Q: What is the target, and where does the binder meet it?

A: It is an Hpt domain-containing protein from Telluribacter, possibly just one domain of it. The site is a mostly helical surface mixing hydrophobic and charged side chains. All structures and outcomes here are predictions, and none rests on a binding measurement.

Q: Here is the target sequence: MVPIQFPDALDNTILQELYADDVNYATLMFELFLSEIVPQVYELKQVAEQQNWPLFRQISHKIKPTFGMVGITQMEHWFDKLEAAQDLQSATEIIDVVHTKLAQVLPVIHSAHTHLKSLQDEN

And here is the starting minibinder, of 65 residues: MATEMLEEAEEIFEEIKEKNPDNPKVYFYEAAFDLLLEKAETDPENAEEYYRAILRIVKRFAAQQ

Here is the predicted structure of the unmutated complex.
């Protein structure tokens, strides 16, 4: 059994627990994070501007645990703050922090996904 | 066969939730389960792949309990 090697910037303990050597499953989950979760993070700003707080909390709650799928463990704190936000100004300030942090890790997530796809092709 | 995989996965996951109501990992696995279900609805040509992944998740979670 050859464990998948993920970039050091990601939490490899969580990633090994989730995926072990299952390249197909890991590839699927990284792809779904990029294609489904990331757009919803960027949707939050528009939802907050529309002041649709039930939808805003629903989206924030839904995506909060999904960062672990790609080995990111520090985002949950910020999504807790998003779920607690009570007005547009505070929500926007937290969203901007989240967007900045996401932009910082996205290149690493893309690199991991590309590596996983190359491992899939070898099989 | 995809429907049978989803039914099996739902039964396993509900049993885990009933037996482990305070387990913080339930929240994470439920989020992954729901994401794959949503994807199966919007991309039905690949639904079997998503249902197979759901079953794998719940079986892996059950083995950890």

Each candidate is built on the incumbent, the best design so far, and compared with it. How does Y27G/Y50L/R60I fare?

A: It ranks about level with the start. In binder helix 2, glycine gives up Tyr27's hydrogen bonds to target His61 and most of its packing. In helix 3, Leu50 loses the contact with target Leu28, while Ile60 trades a hydrogen bond to the target's Leu18 backbone for packing against its Tyr25. These contacts may be dispensable, or the effects may offset each other.

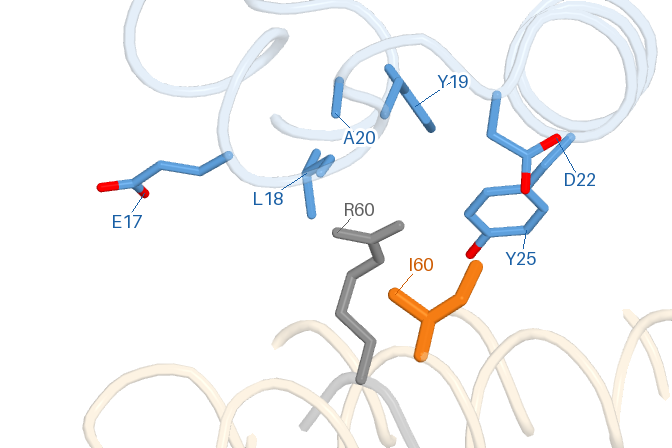
R60I near target Leu18 and Tyr25, with the old side chain gray, the new one orange and target residues blue. In every panel, a dashed line is a polar contact in that particular model; the text counts only contacts that most of the models share.

Q: What does L35H do?

A: It ranks lower. Binder Leu35, in helix 2, nestles among target Leu32, Glu36, Ile37 and Met69. With histidine the complex cannot be placed reliably, so one can only infer that a polar ring suits this largely hydrophobic patch poorly.

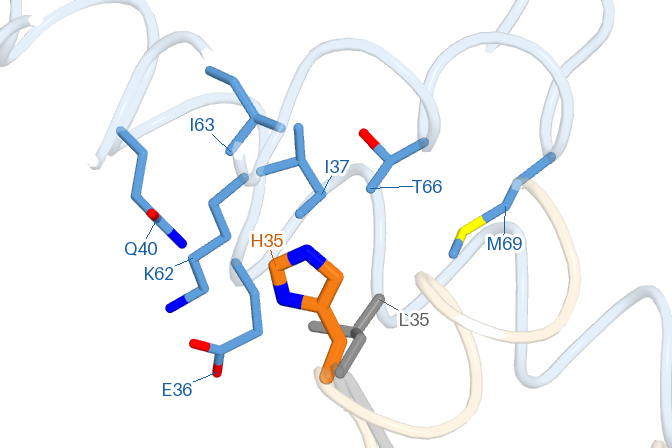
L35H among target Glu36, Ile37 and Met69.

Q: And R56G?

A: The ranking hardly moves. Binder Arg56, in helix 3, forms a salt bridge with target Asp22 and lies against target Tyr25. Glycine keeps neither contact, and binder Ala53 also parts from that tyrosine. The salt bridge apparently contributes little here.

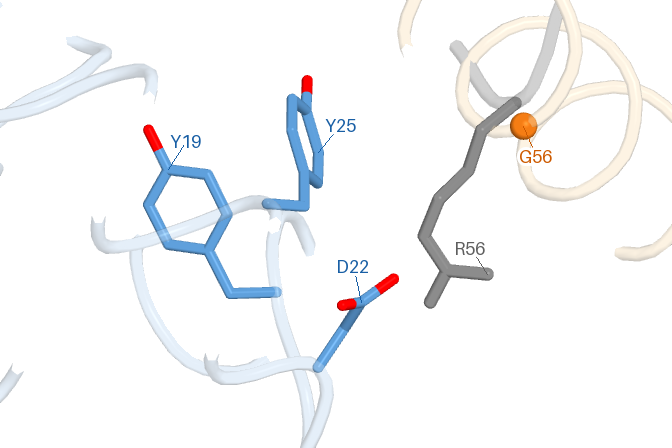
R56G beside target Asp22 and Tyr25.

Q: What about R56V at the same position?

A: This is also a tie. Valine only grazes target Asp22, but binder Arg60 picks up a salt bridge to it, and binder Lys25 gains packing against target Glu17. The nearby arginine may be covering for the missing one.

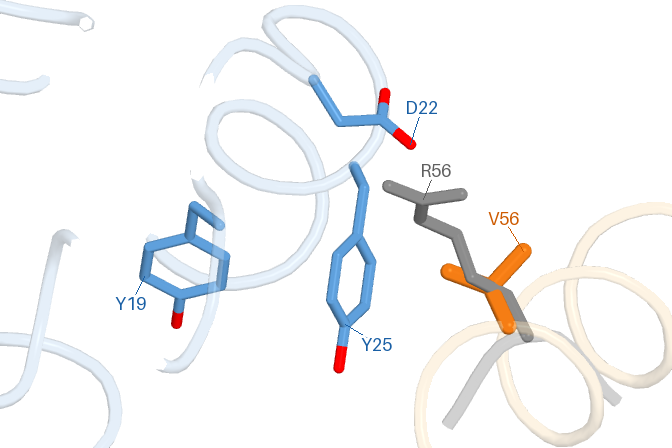
R56V with target Tyr19, Asp22 and Tyr25.

Q: How does I57W compare?

A: It ranks about the same. Tryptophan rests against target Tyr25 as binder Ile57 does, while binder Arg56 loses its packing with target Asp22. This helix 3 position seems to accept a larger hydrophobic group without profiting from it.

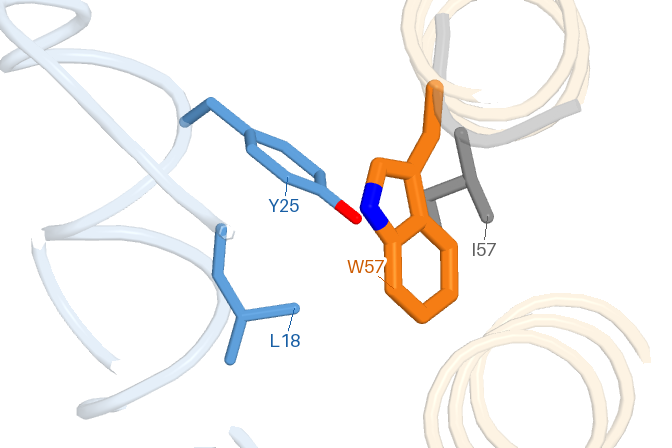
I57W next to target Leu18 and Tyr25.

Q: What comes of Y29W/E49I/R60K?

A: There is no real change in rank. Binder Trp29 makes fuller contact with target Leu18 than tyrosine does, whereas Ile49 keeps little of the glutamate's contact with target Leu28. Binder Lys60 hydrogen-bonds to the target backbone at Glu17 instead of Leu18. Gains and losses may cancel.

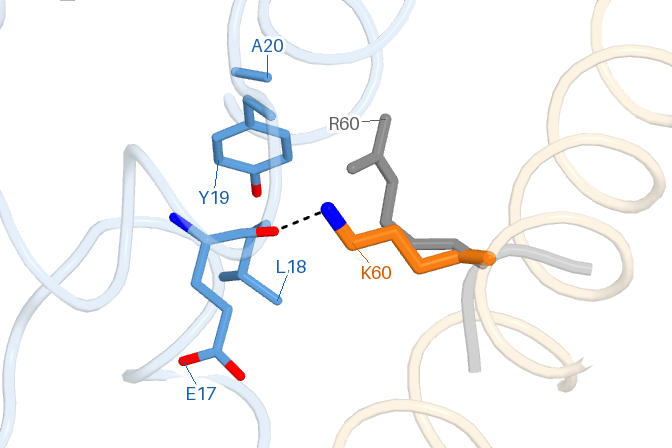
R60K alongside target Glu17 and Leu18.

Q: Where does F28N/E38N/R56Q land?

A: Roughly even with the incumbent. In helix 2, binder Phe28 covers target Leu18, Pro65, Gly68 and Met69; asparagine instead hydrogen-bonds to that proline's backbone. The other replacements remove salt bridges to target Lys62 and Asp22, and binder Ala31 gains contact with target Thr66. The contacts do not readily explain why so much loss is tolerated.

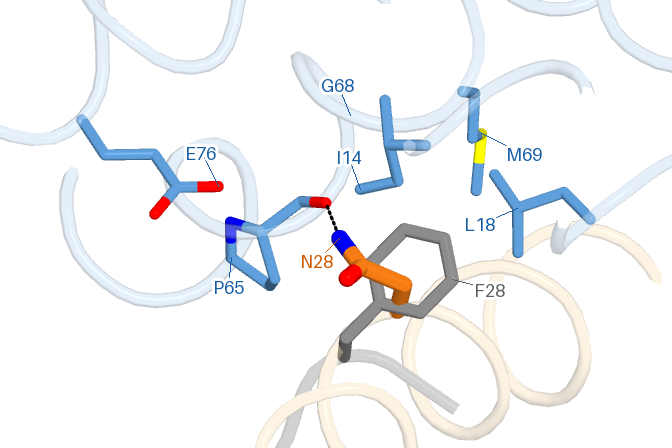
F28N amid target Leu18, Pro65, Gly68 and Met69.

Q: And E38A/K39Q/R56Y?

A: That candidate ranks lower, and no dependable arrangement of the complex emerges. It removes the binder charges that pair with target Lys62, Glu36 and Asp22, respectively. Since the previous candidate tolerates losing Glu38 and Arg56, suspicion falls on losing Lys39 or adding a ring at 56, but neither is isolated here.

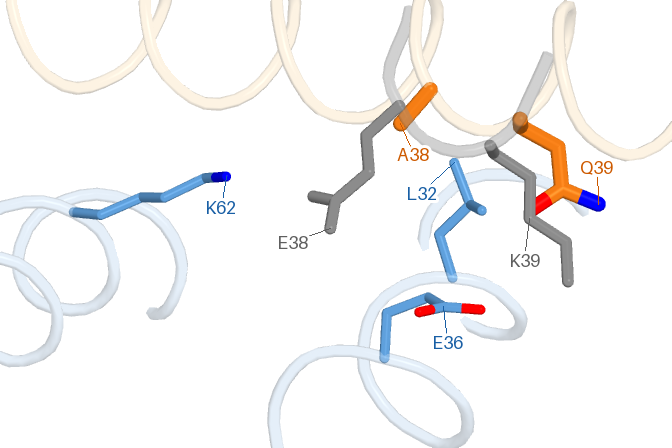
K39Q and E38A opposite target Leu32, Glu36 and Lys62.

Q: What happens with L36V?

A: It ranks higher and becomes the incumbent. Binder Leu36, in helix 2, presses against target Leu28, Met29 and Leu32, which the shorter valine only brushes. Elsewhere, binder Tyr29 reaches target Tyr25 and binder Arg60 hydrogen-bonds to the target's Tyr19 backbone, while some contacts lapse, including binder Leu35 with target Met69. Less bulk may let the helices settle differently.

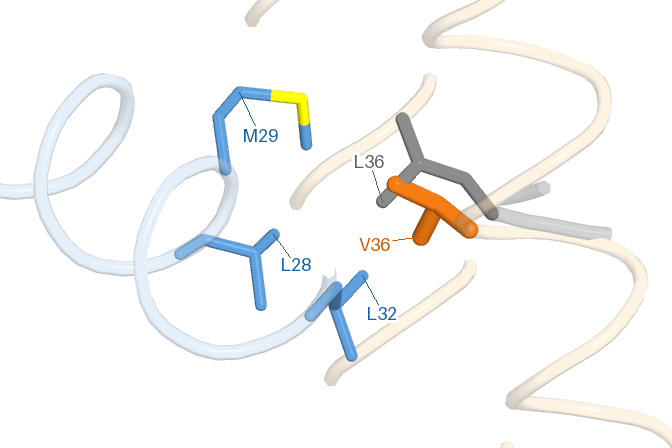
L36V facing target Leu28, Met29 and Leu32.

Q: With Val36 carried forward, how does R60Y do?

A: It ranks far lower. In the incumbent, binder Arg60 engages the target's Tyr19 backbone, Asp22 and Tyr25; with tyrosine, the binder's placement is uncertain. Isoleucine and lysine are tolerated here in earlier combinations, so the trouble may be the bulky ring, or a greater reliance on arginine once Val36 is present.

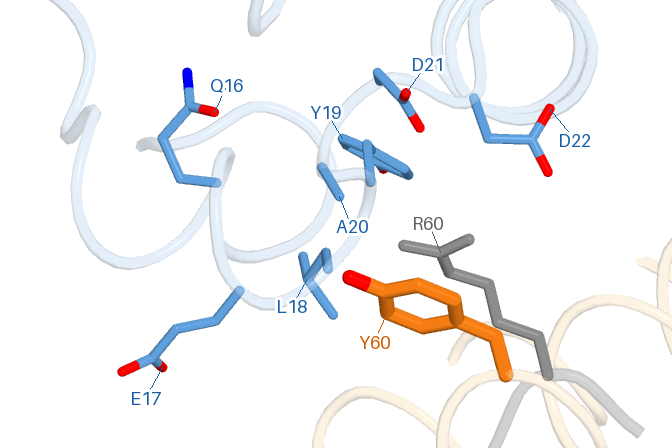
R60Y by the target stretch from Gln16 to Asp22.

Q: What is the result of F28Y?

A: The candidate ranks higher and takes over as incumbent. Binder Phe28 contacts target Ile14, Leu18 and Gly68. Tyrosine keeps these, adds target Pro65, Met69 and Glu76, and hydrogen-bonds to that glutamate. Binder Ala32 also meets target Tyr25. The hydroxyl plausibly anchors the ring to a polar partner at the edge of a hydrophobic patch.

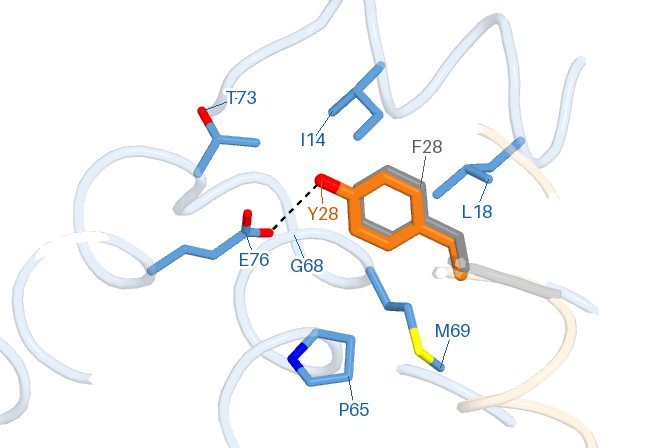
F28Y with target Ile14, Leu18, Gly68 and Glu76.

Q: On top of Val36 and Tyr28, what about A53Y?

A: It ranks lower. Binder Ala53, in helix 3, scarcely reaches target Leu28, while tyrosine lies against both that residue and target Asn24. Binder Lys25 gains a salt bridge to target Glu17, but binder Tyr28 loses target Met69. The added bulk may disturb the fit elsewhere.

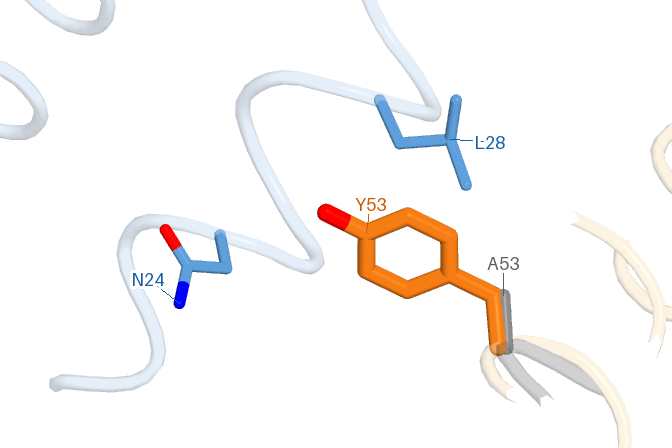
A53Y beside target Asn24 and Leu28.

Q: How does I57T turn out?

A: It falls below the incumbent. Threonine still meets target Tyr25, but binder Arg60 no longer does, and binder Glu38 comes near the like-charged target Glu36, though it gains a hydrogen bond to target Gln40. Given that tryptophan is tolerated at 57, the target's ring probably prefers a larger, more hydrophobic partner than threonine.

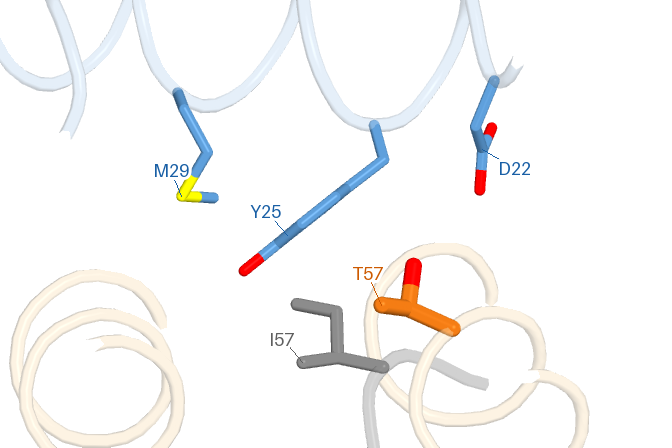
I57T near target Asp22, Tyr25 and Met29.

Q: And R56F?

A: This ranks lower. Phenylalanine lies against target Asp22 in place of the salt bridge, and binder Tyr28 loses packing with target Glu76. Glycine, valine and glutamine are tolerated at 56 in the starting design, so lost charge alone is a weak explanation. A large nonpolar ring beside a carboxylate may be the cost.

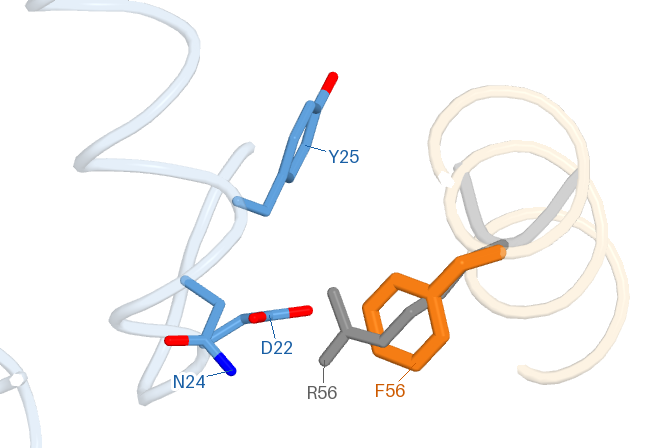
R56F next to target Asp22, Asn24 and Tyr25.

Q: What does Y28I/Y29F/A53W give?

A: A far lower rank. Binder Ile28 retains target Leu18, Gly68 and Met69 but loses Ile14, Pro65 and the hydrogen bond to Glu76. Binder Phe29 only skims target Tyr25, and binder Trp53 meets target Asn24 and Leu28, as tyrosine does there. Both the loss of Tyr28 and the bulk at 53 are plausible causes, in unknown shares.

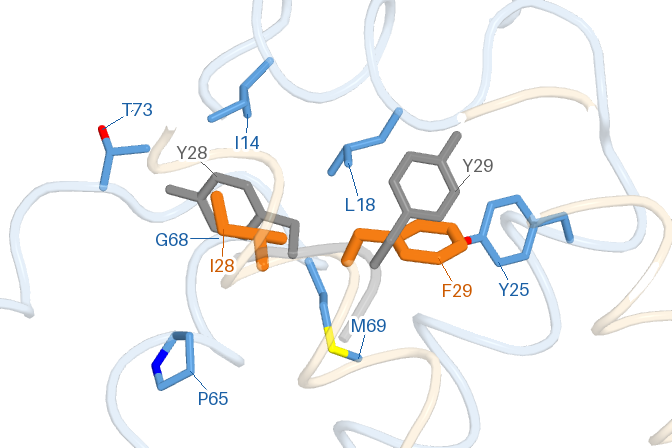
Y28I and Y29F among target Ile14, Leu18, Tyr25 and Met69.

Q: How about Y28F/I57F/R60Y?

A: It ranks far below the incumbent, with no trustworthy geometry to inspect. The binder loses the hydroxyl that bonds to target Glu76 and the arginine that pairs with target Asp22. Each of those choices is unfavorable in a single-replacement comparison, so the result says little about binder Phe57.

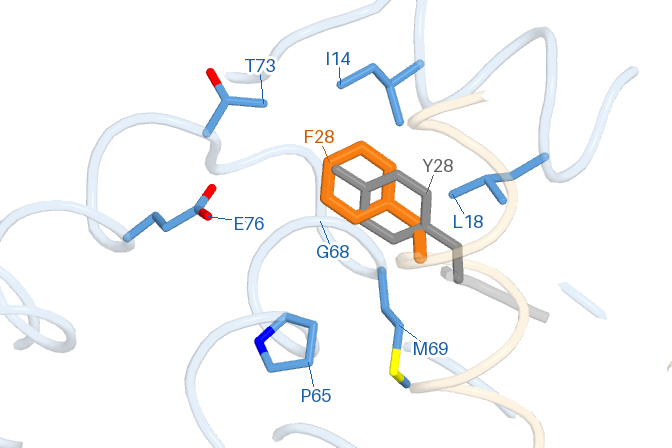
Y28F near target Pro65, Gly68 and Glu76.

Q: Where does K39N rank?

A: Lower than the incumbent. Binder Lys39, in helix 2, lies along target Leu32 and forms a salt bridge with target Glu36. The shorter, neutral asparagine keeps only the leucine contact, and binder Arg60 loses target Tyr25. This suggests that the charge pair matters.

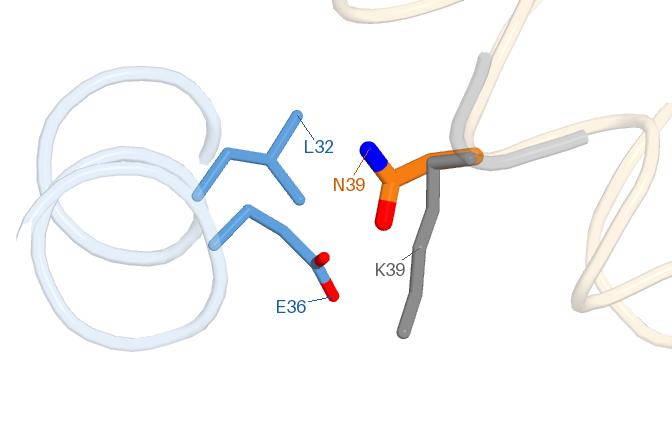
K39N opposite target Leu32 and Glu36.

Q: What about K25Y/Y51V/Q64S?

A: It ranks far higher and becomes the incumbent. In helix 2, binder Lys25 hardly reaches target Glu17, whereas tyrosine lies against both it and target Ile14. Binder Ser64, in a loop, turns glutamine's faint contact with that glutamate into a hydrogen bond. Binder Tyr29 now bonds to the same glutamate's side chain and backbone, leaving target Tyr25. Binder position 51 has no persistent target contact before or after. The network around target Glu17 is a likely explanation, though no single replacement can take the credit.

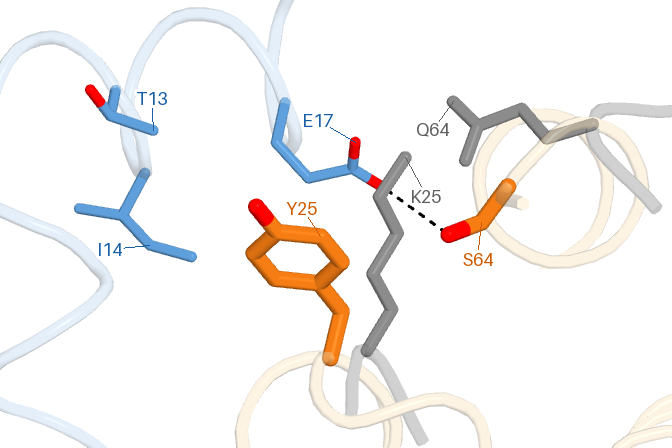
K25Y and Q64S around target Thr13, Ile14 and Glu17.

Q: Which design is best overall?

A: The one carrying K25Y/F28Y/L36V/Y51V/Q64S, which ranks far higher than the start and has a confidently predicted interface.

Its sequence is: MATEMLEEAEEIFEEIKEKNPDNPYVYYYEAAFDLVLEKAETDPENAEEYVRAILRIVKRFAASQ

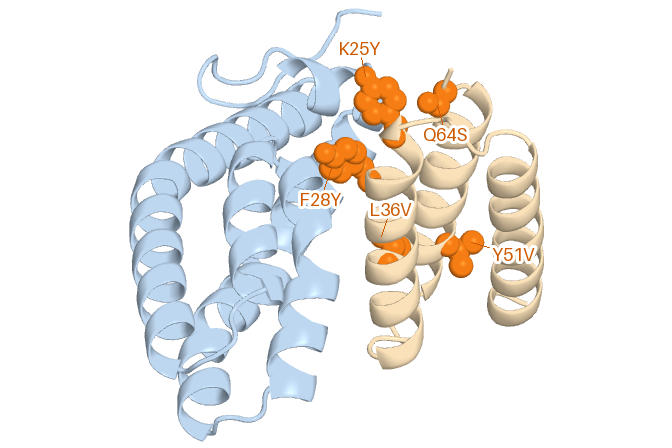
The whole final complex, with the target pale blue, the binder pale orange and side chains that differ from the start as orange spheres.

Q: So what does this target want from a binder?

A: The predictions favor an interface carried mainly by binder helix 2. They favor tyrosine at 28 to reach target Glu76, hydrophobic leucine at 35, compact valine at 36, and lysine at 39 to pair with target Glu36. Around target Ile14 and Glu17, they favor aromatic packing and hydrogen-bond donors, supplied as a group by binder Tyr25, Tyr29 and Ser64. In helix 3, they favor a sizeable hydrophobic residue at 57 against target Tyr25.

They disfavor histidine at binder position 35, asparagine at 39, threonine at 57, and the aromatic rings tried at 53, 56 and 60, even where a ring adds contacts.